The target is a DUF4158 domain-containing protein from Actinomycetes, possibly one domain of a longer chain: MARTPLDLDELVEHWTLLKDEQGLVSGKRGATRLGFAVVLKFYTQYGRCPRNRAELPGEAVEFVARQVQVPASELDLYDWTGRTVEYLRA

The binder is a nanobody, a single antibody domain that reaches its target mainly through three loops, CDR1, CDR2 and CDR3. The starting design was: QVQLVESGGGSVQAGGSLRLSCAASGRSLSSYLLAWFRQAPGKERENVAVILSNTDSKYYAESVKGRFTISRDNAKNTVYLQMNSLKPEDTAVYYCAALNQSRIARRGRRDSYYWGQGTQVTVSS

Backbone model:
Amino acid sequence: MARTPLDLDELVEHWTLLKDEQGLVSGKRGATRLGFAVVLKFYTQYGRCPRNRAELPGEAVEFVARQVQVPASELDLYDWTGRTVEYLRA
Amino acid sequence: QVQLVESGGGSVQAGGSLRLSCAASGRSLSSYLLAWFRQAPGKERENVAVILSNTDSKYYAESVKGRFTISRDNAKNTVYLQMNSLKPEDTAVYYCAALNQSRIARRGRRDSYYWGQGTQVTVSS
């Protein structure tokens, strides 16, 4: 069987920003806002940060992008070596 | 603390339309992620449509995309599912659901939904 995209249950369960998580992104913009949100949700699933964009499903990035109102293409500008990793470990 | 009541189910011929409503009491739906699920006999309950609380973005299962539309009316505390071009495969009990977005680490499981009692939709050929 061909690869199945993420279904709605998986998107809702793993990639929905909760109220306190929405607060964490409220002061961020652009690539930082989207990148932080996506890394946060990845972290809550896997207990580690993603190493690169390839580990992030496209459907999940789009789902999060709409929640934070940042185009998914902005993720290409995100600094993967940045402070998000250090914050999430704290 | 949220009570959900579905209505609008019934029997219709293939190609027909139905509009399901889900009225909420107890709390405002405006801050909840809202969803419709369905369960056909002998099958697992499946999510068919979702509407986000903060942007009203809408998402659909592939099997219903282009035919079903989820919407909400916050003034009436109601969520809707407009079902067009119905097929016999759409026959199921349809459930309204609201996602409790409180993060409770010791209880953070898939049972965070509040569920309605369901409404039967039957599509005959």

Residues are numbered sequentially along each chain as shown. Both the structures and the changes in binding described here are a computational model's predictions; none of them was observed in an experiment.

The site on the target combined helices and loops. Its greasy part included L8, L11, V12, L17, L18 and F63, and around these sat charged residues: acidic E13, D20 and E21, and basic K19 and R66. In the starting model, the binder's CDR2 covered one side, with V50 against the target's L8 and V12, L52 against F63 and Q67, and Y59 against F63 and R66. CDR1 placed L33 on the target's T16. In CDR3, the side chain of Q101 hydrogen-bonded to the backbone of the target's L17, and R110 formed a salt bridge with its E13. This design was the first incumbent, the one each new variant had to beat.

The first variant was S31L/T55R, with one swap in CDR1 and one in CDR2. It was expected to bind about as well as the incumbent, which stayed in place. The binder's S31 had only grazed the target's K19, and L31 made no lasting contact. At position 55, arginine kept the threonine's contact with the target's Q69 and added a hydrogen bond to it. That bond probably counted for little because the contact it joined was already there.

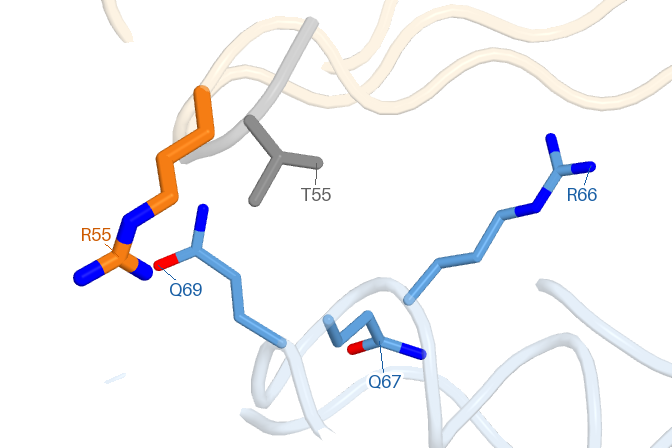
T55R beside the target's R66, Q67 and Q69, with the old side chain in gray, the new one in orange and the target's residues in blue. Only one of the repeated predictions is pictured each time, with dashes for its possible hydrogen bonds; the text follows the consensus of the predictions, so the two can differ.

L52I/Y59K/R103G changed two CDR2 residues and one in CDR3. The model expected a weaker binder, so the incumbent was kept. The original L52 and Y59 both lay on the target's F63, with Y59 also touching R66, while R103 had no lasting contact. None of the three new residues could be placed with confidence, so the contacts cannot explain the result. One plausible cost was K59, which put a positive charge where an aromatic ring had sat near the target's positive R66.

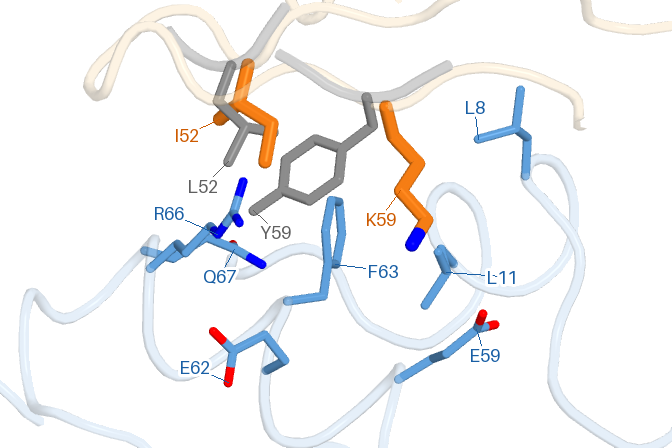
L52I and Y59K near the target's L8, L11, E59, E62, F63, R66 and Q67.

N54D/Q101V/R103V came next, and its predicted binding was level with the incumbent's, so nothing was carried forward. In CDR2, N54 had hydrogen-bonded to the backbone of the target's Q67; D54 instead formed a salt bridge with K19. In CDR3, V101 gave up the glutamine's bond to L17 but paired backbone to backbone with the target's K19. V103 only brushed L18. The new contacts may simply have offset the ones they replaced.

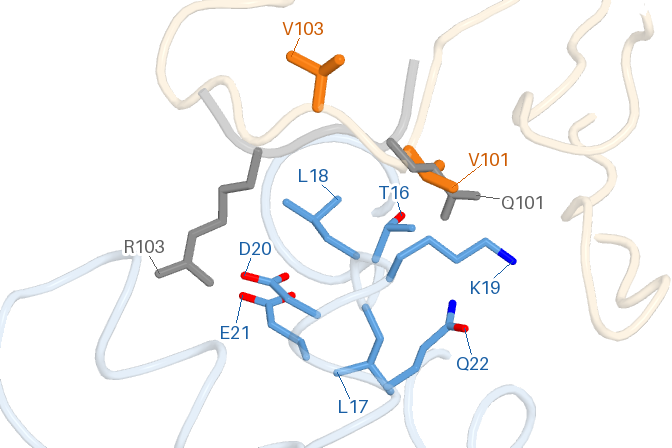
Q101V and R103V near the target's T16, L17, L18, K19, D20, E21 and Q22.

With S31T/L33Y/Y59L, the modelled affinity was again about the same, and the incumbent stood. T31 lost the slight touch on the target's K19. Y33 rested on T16 just as L33 had. L59 kept hold of the target's F63 but exchanged R66 for L8, and the binder's R109 moved against E13. A greasy leucine could plausibly stand in for tyrosine against F63, though with three swaps together its own effect stayed hidden.

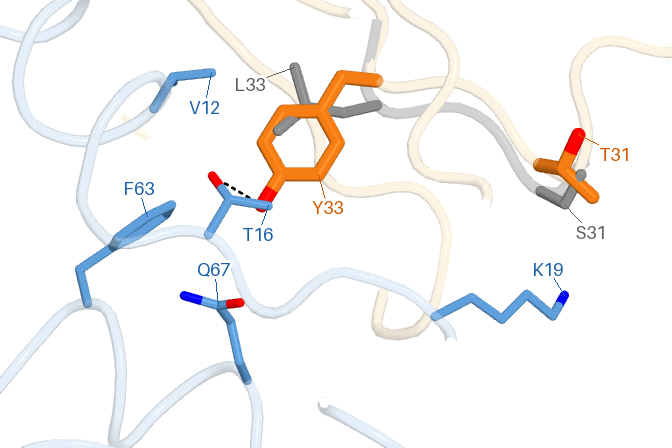
S31T and L33Y near the target's V12, T16, K19, F63 and Q67.

Q101V/A105S/R109V, all in CDR3, was expected to be a stronger binder and became the new incumbent. V101 again replaced the side-chain bond to the target's L17 with backbone pairing to K19. S105, like A105 before it, had no lasting contact. R109 had touched nothing steadily, whereas V109 lightly met the target's V12, E13 and L18. A small greasy side chain suits V12 and L18, which may have helped, but no variant separated the three swaps.

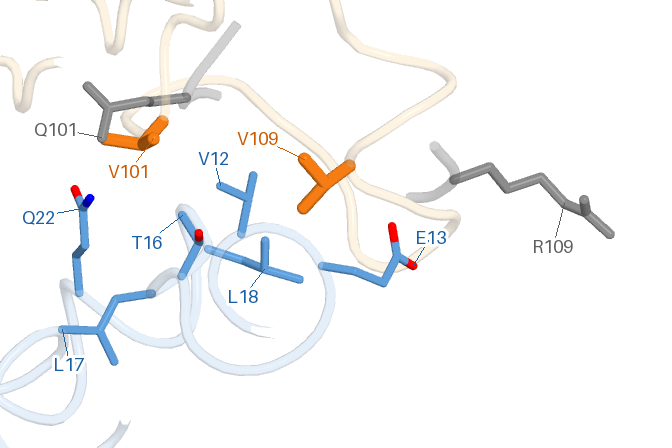
Q101V and R109V near the target's V12, E13, T16, L17, L18 and Q22, with the old binder laid onto the new pose.

R103V/I104P changed two neighbors in the same loop. It was predicted to bind far more strongly, and both swaps were carried forward. R103 had only skimmed the target's K19; V103 lay against L18 and paired backbone to backbone with K19. P104 gave up the isoleucine's firm contact with L18 for light ones with L18, K19 and D20. Elsewhere, the binder's N47 met D9, the backbone of V101 hydrogen-bonded to Q22, and S105 reached L18. Replacing a charged residue with a greasy one beside L18 probably helped, but the share owed to proline is unknown.

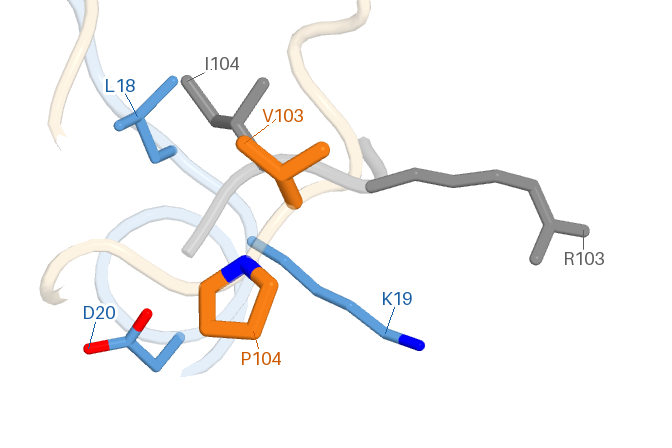
R103V and I104P near the target's L18, K19 and D20, with the old binder laid onto the new pose.

Y59W/Y113H was expected to be a far weaker binder, and the incumbent stayed. W59 actually touched more of the target than Y59 had, adding E62 and R66 to F63, and H113 added a slight touch on E13 to the one on V12. The binder's L33 also gained V12 and T16, and its F37 gained D9. Against that, the backbone bonds from N47 to D9 and from V101 to Q22 disappeared, as did L52's contact with R66. The bulkier tryptophan may have disturbed the fit, though Y113H could also have contributed.

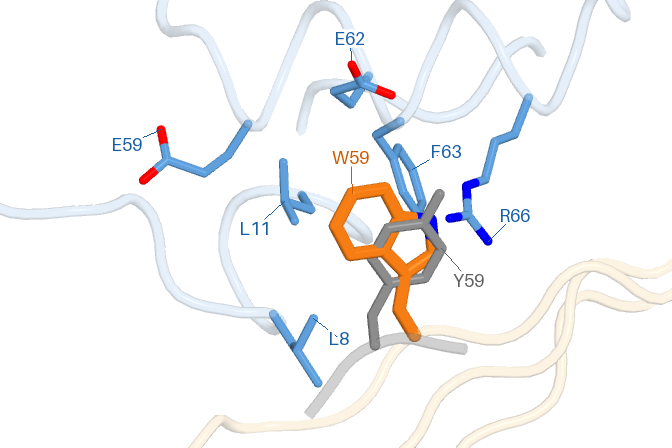
Y59W near the target's L8, L11, E59, E62, F63 and R66.

L52I/S105K/R110E was also modelled as a far weaker binder and was set aside. I52 still lay on the target's F63, with Q67 in place of R66. The incumbent's S105 had rested on L18 and E21 and hydrogen-bonded to D20 through both backbone and side chain; K105 kept only faint touches on E13 and L18. E110 lost R110's light contact with E13. V50, V101 and V103 lost contacts too. An acid at 110 faced the target's acidic E13, a likely penalty, but the swaps cannot be ranked.

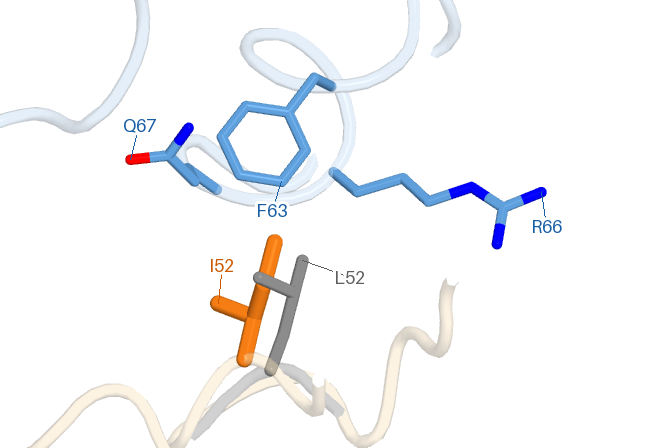
L52I near the target's F63, R66 and Q67.

G108R was a single swap in CDR3. It was expected to be a weaker binder, and glycine was retained. G108 had lightly touched the target's L18, while R108 lightly touched E13. The backbone of V109 gained a hydrogen bond to E13, but N47 lost its contact with D9. Opposite charges near E13 were evidently not enough in the model; the sheer size of arginine in place of glycine may have been the problem.

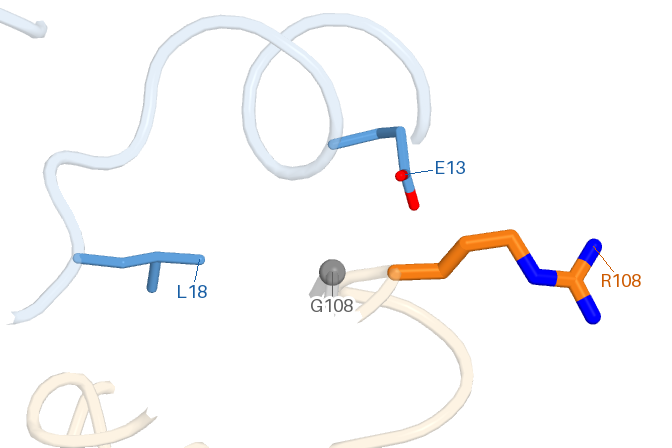
G108R near the target's E13 and L18.

P104W/R110Q was predicted to bind far more weakly, so the incumbent held. W104 exchanged the proline's light touches on the target's L18, K19 and D20 for a firmer contact with D20 alone. Q110 made a hydrogen bond to E13, where R110 had made only slight contact. On paper both positions gained, so the contacts do not explain the drop. A large greasy ring is a poor match for a charged aspartate, which may be part of it.

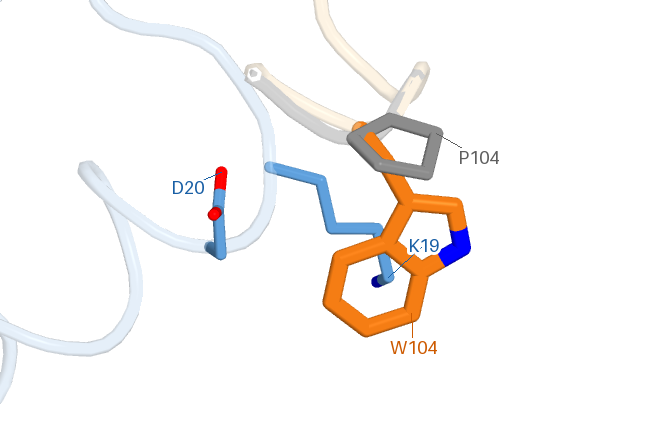
P104W near the target's K19 and D20.

V50L/L52A/Y59H changed three CDR2 residues, and the expected result was a far weaker binder; none was kept. L50 stayed on the target's L8 but traded V12 for F63. A52 lost the leucine's contacts with F63 and R66 altogether, and H59 still lay on F63. L33 gained V12, while N47 lost D9 and V101 lost its backbone bond to Q22. Alanine was probably too short to fill the space leucine had occupied, though the other two swaps may share the blame.

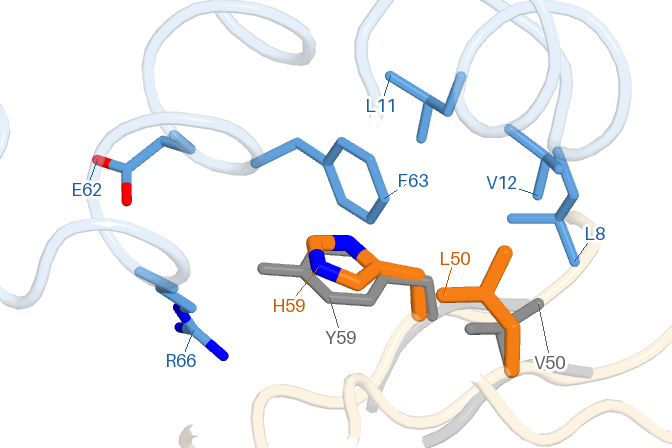
V50L and Y59H near the target's L8, L11, V12, E62, F63 and R66.

L33D/S57K/R110I touched CDR1, CDR2 and CDR3 at once. The model expected far weaker binding, and the incumbent remained. Before the swaps, L33 grazed the target's V12, T16 and F63, S57 sat against R66, and R110 brushed E13. None of the replacements was placed confidently, so their contacts are unknown. Aspartate's charge would suit the greasy V12 and F63 badly, which may account for some of the loss.

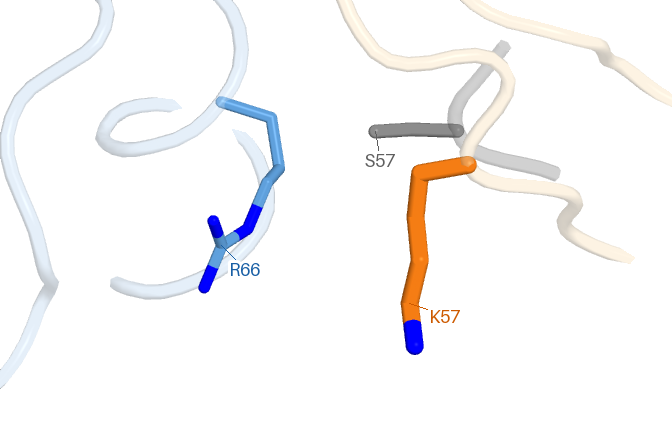
S57K near the target's R66.

L33W, a single swap in CDR1, was expected to be a stronger binder and joined the incumbent. In place of leucine's light touches, W33 lay firmly on the target's T16, F63 and Q67. V101 now met L18, and V109 met T16. There was a price: V50 lost L8 and V12, and L52 lost F63. Tryptophan's broad aromatic surface probably more than made up for this by covering F63.

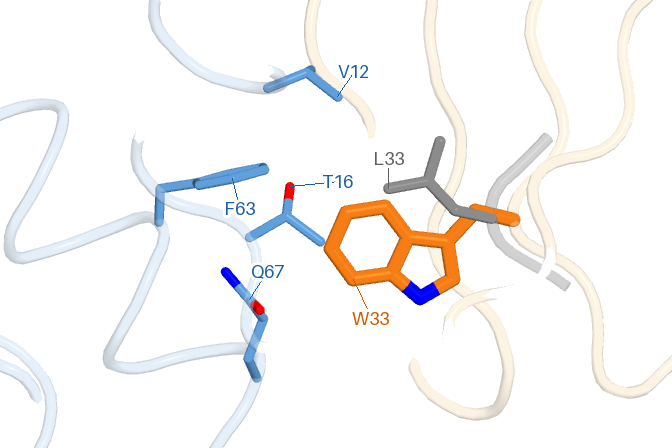
L33W near the target's V12, T16, F63 and Q67.

S57L/P104L/G108K was modelled as a far weaker binder, and the incumbent was unchanged. L57 rested on the target's R66 but lost the serine's hydrogen bond to it. L104 gained L18 and backbone pairing with K19, K108 met E13, and R106 formed a salt bridge with D20. Meanwhile V101 lost both L18 and its pairing with K19, and V103 lost L18. Leucine's greasy bulk at 104 may have competed with the valines for L18, though the other swaps cloud the picture.

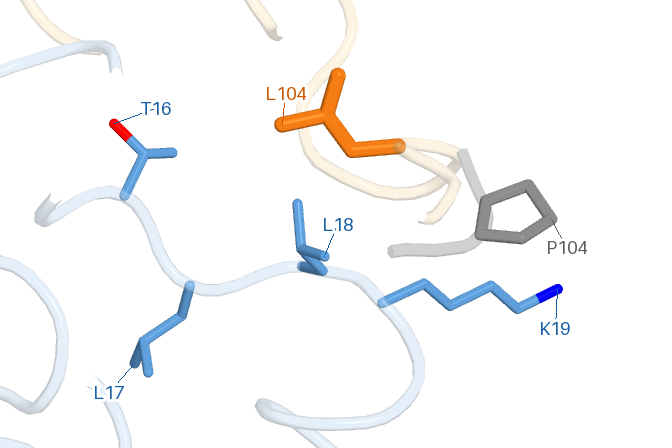
P104L near the target's T16, L17, L18 and K19, with the old binder laid onto the new pose.

T55D/S102E/V109N was likewise expected to bind far more weakly and was not adopted. D55 kept a slight touch on the target's R66 but lost Q69. E102 turned a faint contact with K19 into a salt bridge. V109 had covered V12, E13, T16 and L18; N109 replaced all that with one hydrogen bond to the backbone of V12. Polar asparagine is a poorer partner for greasy V12 and L18, a likely cause that the new salt bridge did not offset.

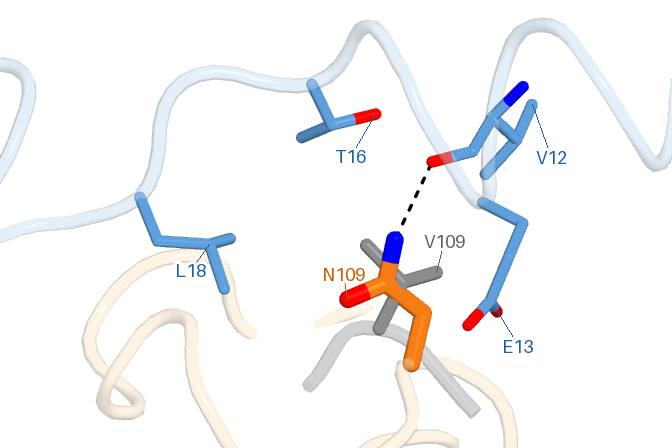
V109N near the target's V12, E13, T16 and L18.

V101I/S105R/Y113E was predicted to be a far weaker binder, leaving the incumbent in place. I101 kept its backbone pairing with the target's K19 but lost L18 and the bond to Q22. R105 lost every contact S105 had made with L18, D20 and E21, and E113 lost a slight touch on V12. V103 let go of L18 and K19, and S57 of R66. A long charged side chain probably could not replace compact serine here, but the effects of the three swaps were not separated.

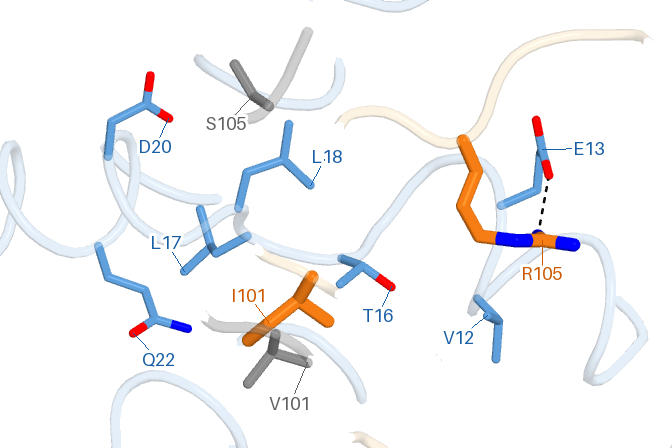
V101I and S105R near the target's V12, E13, T16, L17, L18, D20 and Q22.

The best design overall was therefore the incumbent that L33W had produced, carrying L33W/Q101V/R103V/I104P/A105S/R109V relative to the start: QVQLVESGGGSVQAGGSLRLSCAASGRSLSSYWLAWFRQAPGKERENVAVILSNTDSKYYAESVKGRFTISRDNAKNTVYLQMNSLKPEDTAVYYCAALNVSVPSRRGVRDSYYWGQGTQVTVSS

It was expected to be a far stronger binder than the starting design, and its interface was modelled with confidence.

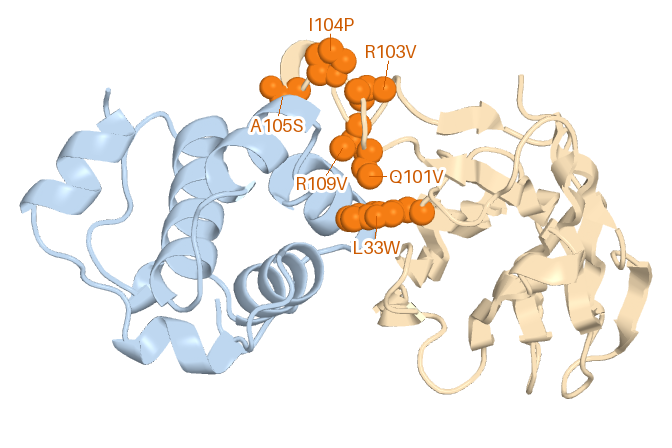
The whole final complex, with the target in pale blue, the binder in pale orange and the side chains that differ from the start as orange spheres.

What the predictions favor for this target is a greasy, compact CDR3 backed by an aromatic residue in CDR1. At position 33, the clearest lesson, tryptophan improved on leucine by itself, covering the target's T16, F63 and Q67. At 101, 103 and 109, valines suited the ground around L18, and the first two also paired with the backbone of K19. At 105, small, polar serine bonded to D20, and the variants with lysine or arginine there fared much worse. Proline at 104 belonged to the best design, though its own contribution is unproven.

Glycine at 108 is best left alone: arginine by itself weakened predicted binding, and lysine appeared in a losing combination. In CDR2, L52 and Y59 are sensible to keep against F63, as is S57 for its bond to R66, although the evidence comes only from combined swaps, and one with leucine at 59 broke even. The same caution applies to R110 near E13. Above all, avoid buying a salt bridge at the expense of greasy contact: new ones to K19 or D20 never came with a predicted gain.